# Substitutions in an antibody Fv against a YdhG-like protein

The target was a YdhG-like domain-containing protein from Bacteroidota.

Target sequence: MSKSTDSNSIAIDKYLESLPEQQRIALEKLRQTIKEIVPEAQEVISYQMPAYKYHGMLVGFAAFKNHCSFFPWNSKTVEQFKEELKDFSLSKGTIRFTPEKPIPEALLKKIIEARMNDNLSKSKNS

Starting Fv, with VH and VL each numbered sequentially: VH: QVHLQQSGAELLRPGTSVKMSCKASGYTFTDYKIGWTKQRPGHGLEWIGDIIIEIDIKNYNEKFKGKATLTADKSSSTAYMQFSSLTSEDSAIYYCARGPPYVDDEDRGSYWGQGTSVTVSS VL: DIILTQDELSNPVTSGESVSISCRSSKSLDDPNGEIELNWFLQRPGQSPQLLIYLVSNRASGVSDRFSGSGSGTDFTLEISRVKAEDVGVYYCQQTTETPATFGGGTKLEIK

This is the structural model for those sequences.
Amino acid sequence: MSKSTDSNSIAIDKYLESLPEQQRIALEKLRQTIKEIVPEAQEVISYQMPAYKYHGMLVGFAAFKNHCSFFPWNSKTVEQFKEELKDFSLSKGTIRFTPEKPIPEALLKKIIEARMNDNLSKSKNS
Amino acid sequence: QVHLQQSGAELLRPGTSVKMSCKASGYTFTDYKIGWTKQRPGHGLEWIGDIIIEIDIKNYNEKFKGKATLTADKSSSTAYMQFSSLTSEDSAIYYCARGPPYVDDEDRGSYWGQGTSVTVSS
Amino acid sequence: DIILTQDELSNPVTSGESVSISCRSSKSLDDPNGEIELNWFLQRPGQSPQLLIYLVSNRASGVSDRFSGSGSGTDFTLEISRVKAEDVGVYYCQQTTETPATFGGGTKLEIK
């Protein structure tokens, strides 16, 4: 049994439990959605934030003082979904949301699948 | 062209602190990480830490936690590293470097400043 | 921390020869869910380090095709064909798979 894999998931548990209630609930739901879409993904802590590896860095999330962020880690992906994300605050690799206005699960699935495909195509050439 | 200009050489006494700068140009400052590396004469390279400029998240080598403090000023496109409680072991050349983009699969080049020489006199 | 060990070159290199530089990791850098983050740098005398190879085998922009990298697990190699005077310096491998990022001790290339 890998202690490091269990340790990362425990670290994410602790990260989430330290958050104000609304953010914790929102990010727990996001965590579950990611696990349902990509059960093969490995949970890790990267830059002190929850993150997921699937043939490379896949996605991550974090809570900040006044918002939450979802990180596809890729500017091409954020640009690809720009119209569907028009009501959210964006930067090149970041989608900002709040517990009151979460990213719709259907849209999350599309974004995560796009990132899975990107990672698979790159690993195929290594 | 990507360029990182570091502050000038420092001659300091033990127990003091120093803050060195790294001014970036030729690219969008907030799109990349800035990392810091120590090189003592006749020794190899030792990673100190890095900072994701856009979201102000720092990641430190445990060896340098409490010793190094990384900051950045987005308006001046300048990253800073402060060292505290200087000893002779801190005499080294310190490099800043632009790492790969934290959010993209674009230019994965690594561009280094010219280095800041720090000498801590006994 | 992951320790990277680089051997010294046993003999000075003659211009035009090929040379192999090794880098051995104390721990496998293989990542079933990621790429192997092993990079190579050259530091020429009096200069800052320059990235040559990233992710084991990819040449950085502007780097001569005389440089190639390979390896997996714990063993990595930088190959330099037709060595030139401009290749003189210290070569460092670096891993960024785990924090802290670490460098090898360096391998000095000298030409007779």

Nothing here was measured: every structure and outcome was a computational prediction.

Trial 1. VH K33V replaced a lysine that hydrogen-bonded to and lay against target Tyr47. VL N33M replaced an asparagine that hydrogen-bonded to target Gln42, touched Lys53 and made backbone bonds with His55 and Gly56. The pair was expected to raise affinity and became the parent sequence. VH Val33 only grazed target Tyr47, which now met VH Asp50, and VH Asp104 gained a hydrogen bond to target Asn74. VL Met33 gave up the bond to target Gln42 but added packing and a backbone bond with Tyr54. This broader contact may have outweighed the lost bonds, although neither substitution was tested alone.

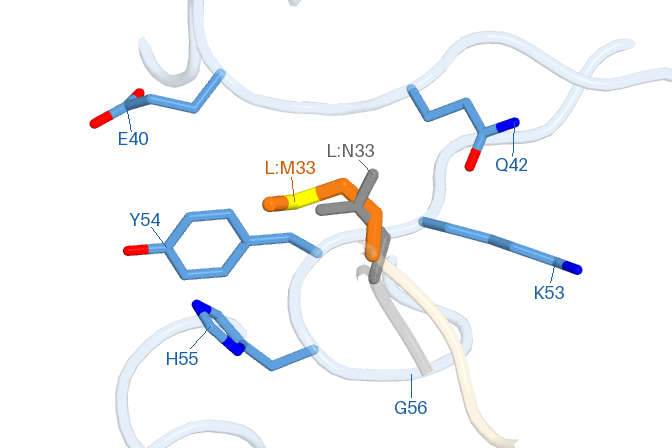
VL N33M near target Gln42, Lys53 and Tyr54, with the old side chain in gray, the new one in orange and target residues in blue. Dashes in these pictures mark polar contacts in a single prediction; the text counts only contacts that most of the models share.

Trial 2. VH I55A shortened an isoleucine nestled against target Met49, Phe64 and Phe71, while VH N59G removed a side chain resting on target Tyr47. Predicted binding versus the parent sequence: weaker, so neither was kept. VH Ala55 reached only target Phe64, VH Gly59 made no lasting contact, and several CDR-H3 contacts disappeared. The smaller residues probably left hydrophobic surface uncovered.

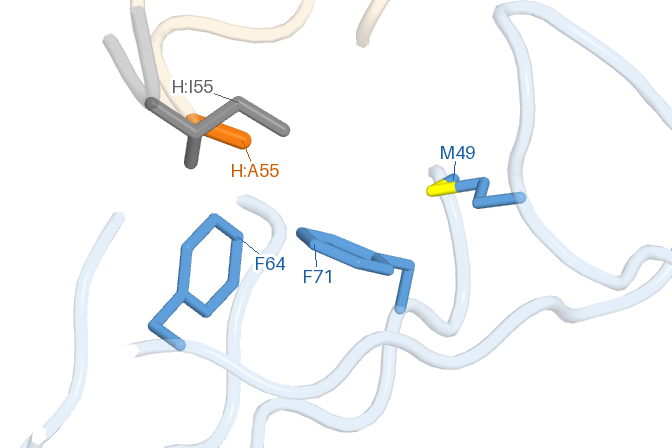
VH I55A with target Met49, Phe64 and Phe71.

Trial 3. VH D31N neutralized an aspartate that formed a salt bridge with target Lys92, and VH I55V trimmed the isoleucine on target Met49, Phe64 and Phe71. The mutant looked like a step backward in the prediction and was dropped. VH Asn31 scarcely reached target Lys92, and VH Val55 lost target Met49. Either the missing charge or the shorter reach could have been responsible.

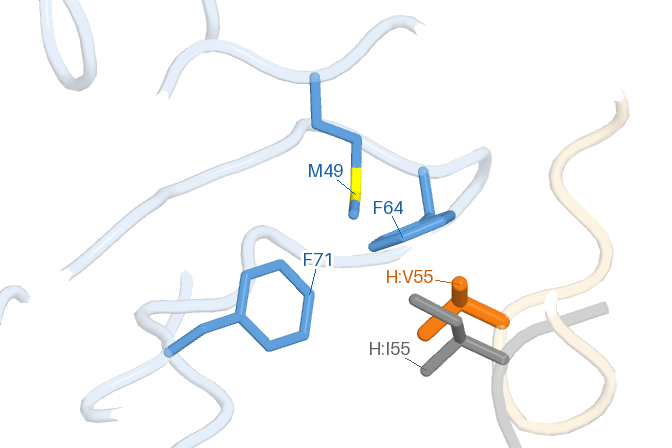
VH I55V with target Met49, Phe64 and Phe71.

Trial 4. VH D50E lengthened an aspartate lying against target Tyr47, and VL E37Q neutralized a glutamate at the fringe of target Lys53. These substitutions were expected to lower affinity, and the parent sequence stood. Both new residues made much the same contacts as before, offering no clear explanation. Elsewhere, VH Val103 shifted from target Lys92 to Asn74, and VL Met33 lost its backbone bond with target Tyr54.

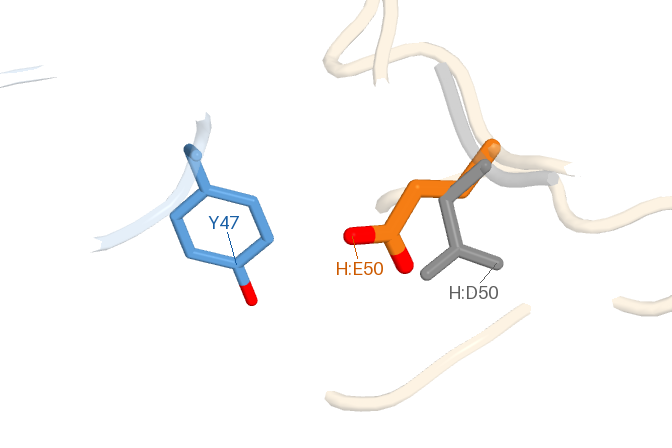
VH D50E with target Tyr47.

Trial 5. VL D31Y replaced the aspartate salt-bridged to target Lys53, while VL M33N reverted the methionine that contacted target Gln42, Lys53 and Tyr54. Against the parent sequence, modelled binding was far weaker, and the pair was discarded. The Fv could not be placed reliably, so no new contacts could be read. Because the starting design had accommodated VL Asn33, suspicion fell mainly on exchanging a paired charge for a bulky ring, though the reversion may also have contributed.

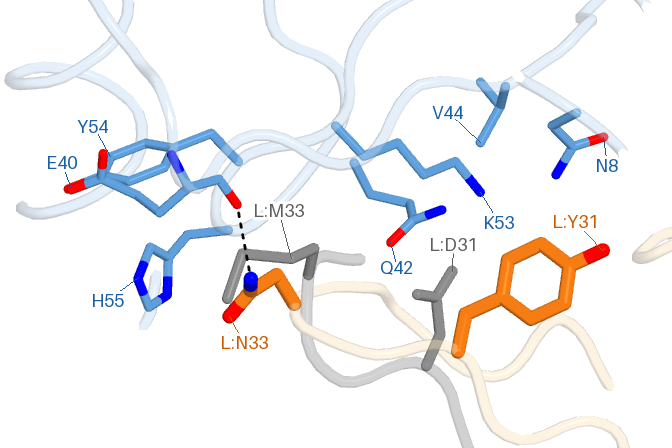
VL D31Y and M33N with target Gln42, Lys53 and Tyr54.

Trial 6. VL D31E lengthened the same partner of target Lys53, and VL G34L added a side chain where glycine had skimmed target Lys53 and Gly56. Honestly, the computed result looked like a setback, and it was not carried forward. VL Leu34 settled against both of those target residues, but VL Glu31 made no salt bridge, and VL Met33 lost its packing with target Gln42 and Lys53 and its backbone bond with Tyr54. Added bulk may have displaced the loop. Keeping a charge did not guarantee keeping its salt bridge.

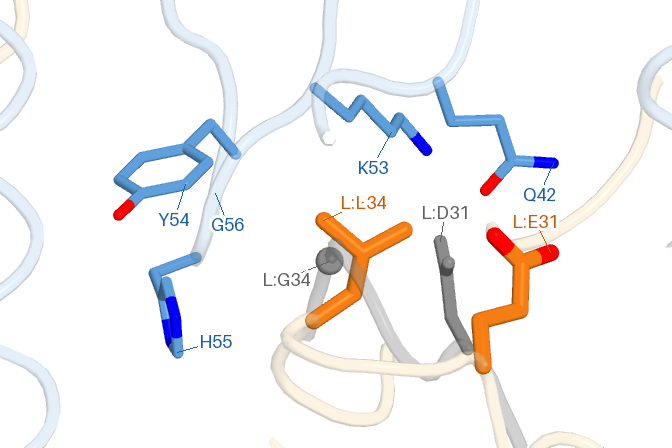
VL D31E and G34L with target Gln42, Lys53 and Gly56.

Trial 7. VH I55L reshaped the side chain on target Met49, Phe64 and Phe71, and VL M33Q replaced the methionine against target Gln42, Lys53 and Tyr54. The pair was expected to leave affinity about the same, and the parent sequence was retained. VH Leu55 kept all three partners, although VH Ile57 lost target Tyr47. VL Gln33 lost target Tyr54 but hydrogen-bonded to the backbone of Glu40 and His55, plausibly an even trade.

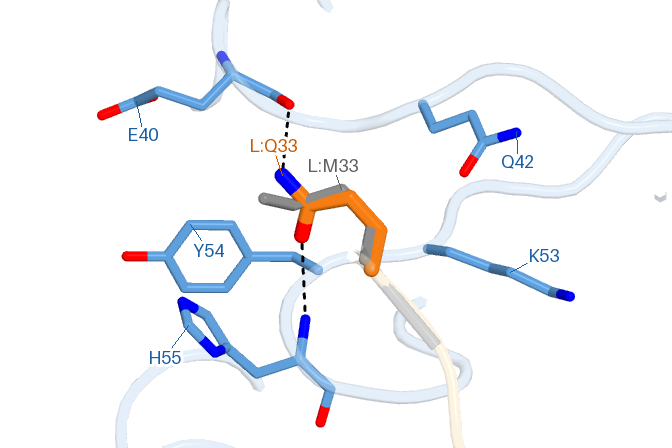
VL M33Q with target Glu40, Gln42, Lys53, Tyr54 and His55.

Trial 8. VH I52L altered the branching of a residue touching target Tyr47, and VL G34I replaced the glycine bordering target Lys53 and Gly56. Predicted binding versus the parent sequence: far weaker, so both were rejected. No dependable arrangement of the complex emerged to explain why. Glycine permits backbone angles that isoleucine resists, so strain in CDR-L1 was plausible, but an effect of VH Leu52 could not be excluded.

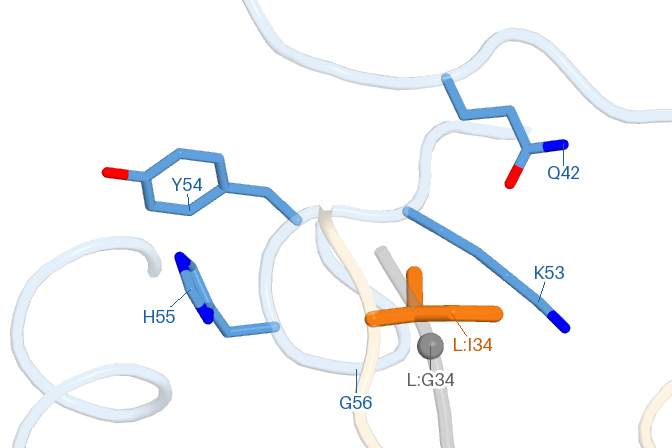
VL G34I with target Lys53, His55 and Gly56.

Trial 9. VH I55V again shortened the residue on target Met49, Phe64 and Phe71, this time with VL G34F at the glycine beside target Lys53 and Gly56. As modelled, the mutant looked like a large step backward and was set aside. Its position on the target was too uncertain to interpret. VH Val55 had still allowed a defined complex in trial 3, and all three variants that enlarged VL Gly34 had fared worse, suggesting that this loop needed glycine's size or flexibility.

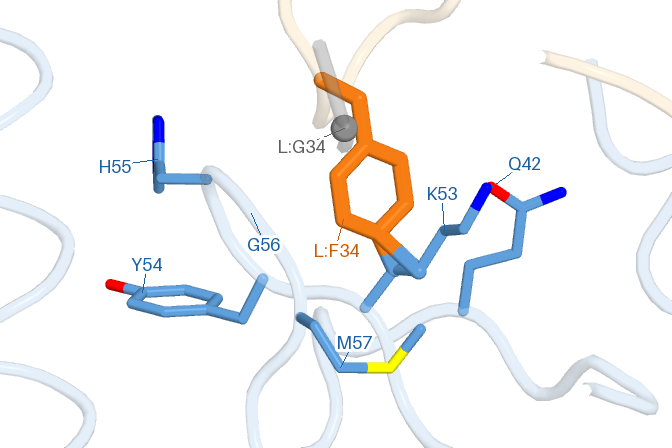
VL G34F with target Lys53, Gly56 and Met57.

Trial 10. VH P101F and VL E98Q changed two CDR3 residues, neither of which had touched the target consistently. Together they were expected to raise affinity greatly, and the variant became the parent sequence. VH Phe101 lay against target Tyr47, Phe71 and Trp73, whereas VL Gln98 still had no stable partner. VH Asn59 gained a hydrogen bond to target Gln48, and VH Tyr102 gained packing with target Lys92 and Gly93. Meanwhile, VH Asp50 and Ile57 left target Tyr47, and VH Ile55 left target Phe71. Fitting a ring among three aromatic residues was the likeliest source of the gain, though it was not tested separately.

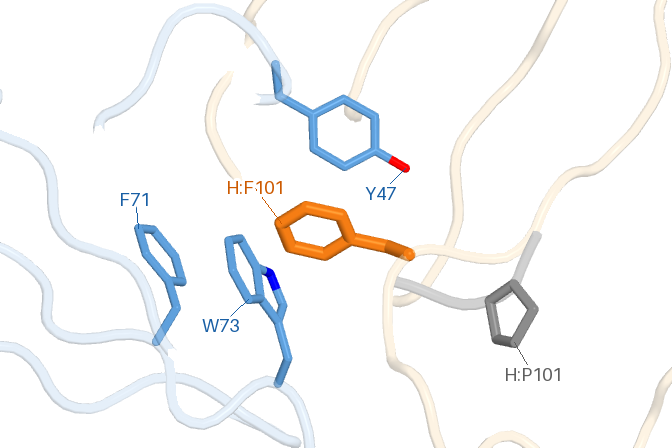
VH P101F with target Tyr47, Phe71 and Trp73.

Trial 11. VH I57S replaced an isoleucine resting on target Gln48 and Met49. VH Y102E replaced a tyrosine that covered target Trp73, Lys92 and Gly93 and hydrogen-bonded to Thr94. Compared with the parent sequence, computed binding was far weaker, and neither was kept. VH Ser57 bonded to the backbone of target Tyr47, and VH Glu102 to target Ser75. However, VH Lys58 and Asn59 lost their bonds to target Gln48, and VH Phe101 lost target Tyr47. The new polar contacts apparently could not repay the lost bonds and packing.

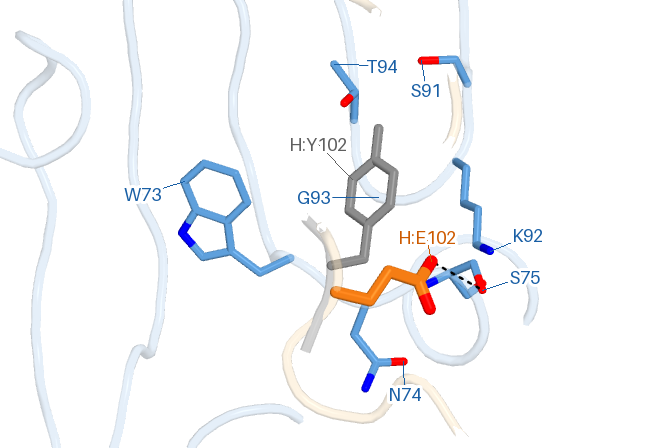
VH Y102E with target Trp73, Ser75, Lys92 and Thr94.

Trial 12. VH Y102R exchanged the same tyrosine on target Trp73, Lys92, Gly93 and Thr94, and VL P32M replaced a proline with no regular target contact. The prediction made this mutant look like a step backward, so the parent sequence stayed. VH Arg102 preserved the packing but not the hydrogen bond to target Thr94, and VL Met32 found no partner. The missing bond, a positive charge near target Lys92 or a looser CDR-L1 could each have contributed.

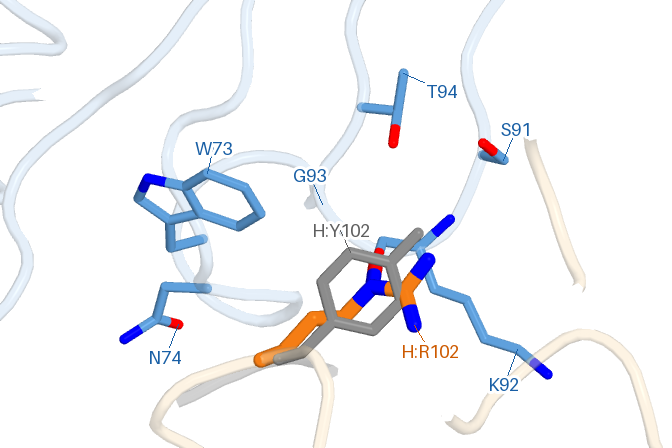
VH Y102R with target Trp73, Lys92, Gly93 and Thr94.

Trial 13. VH I52V shortened the isoleucine against target Tyr47. VH V103D replaced a valine that touched target Trp73 and Asn74 and shared a backbone bond with Trp73. Affinity was expected to remain roughly intact, and the pair was not adopted. VH Val52 still reached target Tyr47, while VH Asp103 kept its contacts with target Trp73 and added a hydrogen bond to Asn74 and a salt bridge with Arg115. The cost of stripping water from a carboxylate may have cancelled those gains.

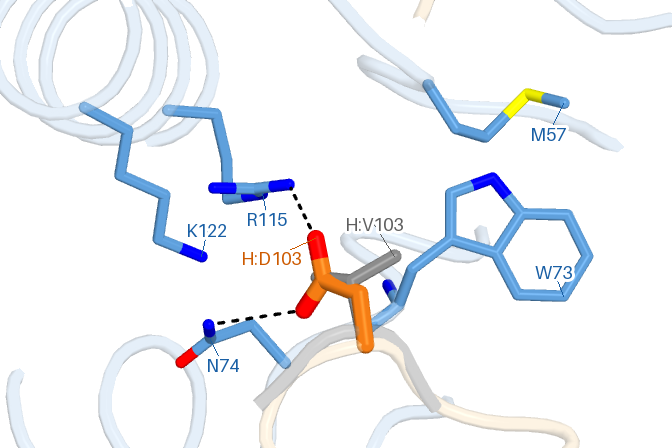
VH V103D with target Trp73, Asn74 and Arg115.

Trial 14. VH I52V and VH I55L changed two isoleucines, the first touching target Tyr47 and the second now touching only target Met49 and Phe64. Predicted binding versus the parent sequence: stronger, and both were kept. VH Val52 held on to target Tyr47, VH Val33 closed in on that ring, and VH Leu55 added target Phe71. Each substitution had appeared earlier in a neutral pair, so the benefit may have depended on combining them or on the fit around VH Phe101.

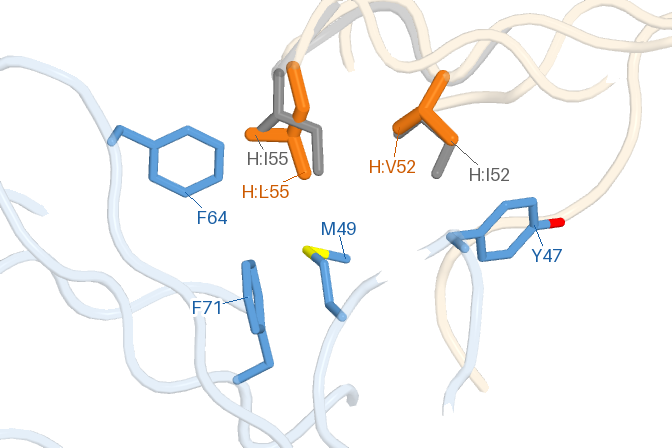
VH I52V and I55L with target Tyr47, Met49, Phe64 and Phe71.

The best design was that of trial 14, predicted to bind far better than the start, with a confidently modelled interface. It carried VH K33V, I52V, I55L and P101F, and VL N33M and E98Q.

Final sequence: VH: QVHLQQSGAELLRPGTSVKMSCKASGYTFTDYVIGWTKQRPGHGLEWIGDIVIELDIKNYNEKFKGKATLTADKSSSTAYMQFSSLTSEDSAIYYCARGPFYVDDEDRGSYWGQGTSVTVSS VL: DIILTQDELSNPVTSGESVSISCRSSKSLDDPMGEIELNWFLQRPGQSPQLLIYLVSNRASGVSDRFSGSGSGTDFTLEISRVKAEDVGVYYCQQTTQTPATFGGGTKLEIK

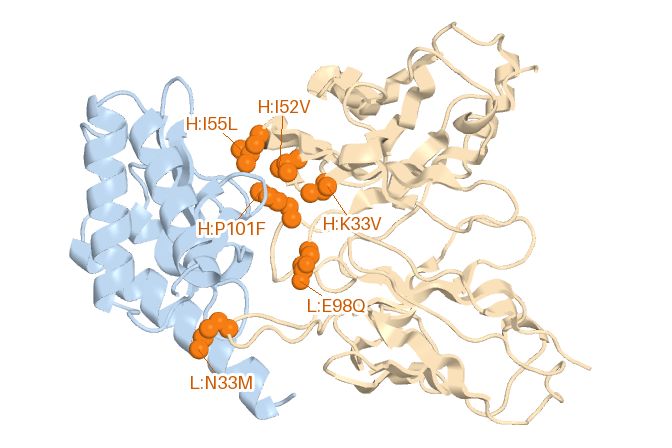
The final complex, with the target in pale blue, the Fv in pale orange and side chains that differ from the start as orange spheres.

Overall, the predictions favored hydrophobic coverage of target Tyr47, Met49, Phe64, Phe71 and Trp73, supplied by an aromatic ring at VH 101, leucine at VH 55, isoleucine at VH 57 and compact valines at VH 33 and 52. They favored tyrosine at VH 102, which both packed and hydrogen-bonded, and a long neutral side chain at VL 33. Polar contacts surrounded this core: VL Asp31 with target Lys53, VH Glu54 with target Arg96, VH Asp31 and Asp105 with target Lys92, and VH Lys58 and Asn59 with target Gln48.

With the caution that substitutions always came in pairs, the predictions disfavored shrinking VH 55, placing a charge at VH 102, replacing VL Asp31 and enlarging VL Gly34. Extra hydrogen bonds or salt bridges were not by themselves a sign of better predicted binding.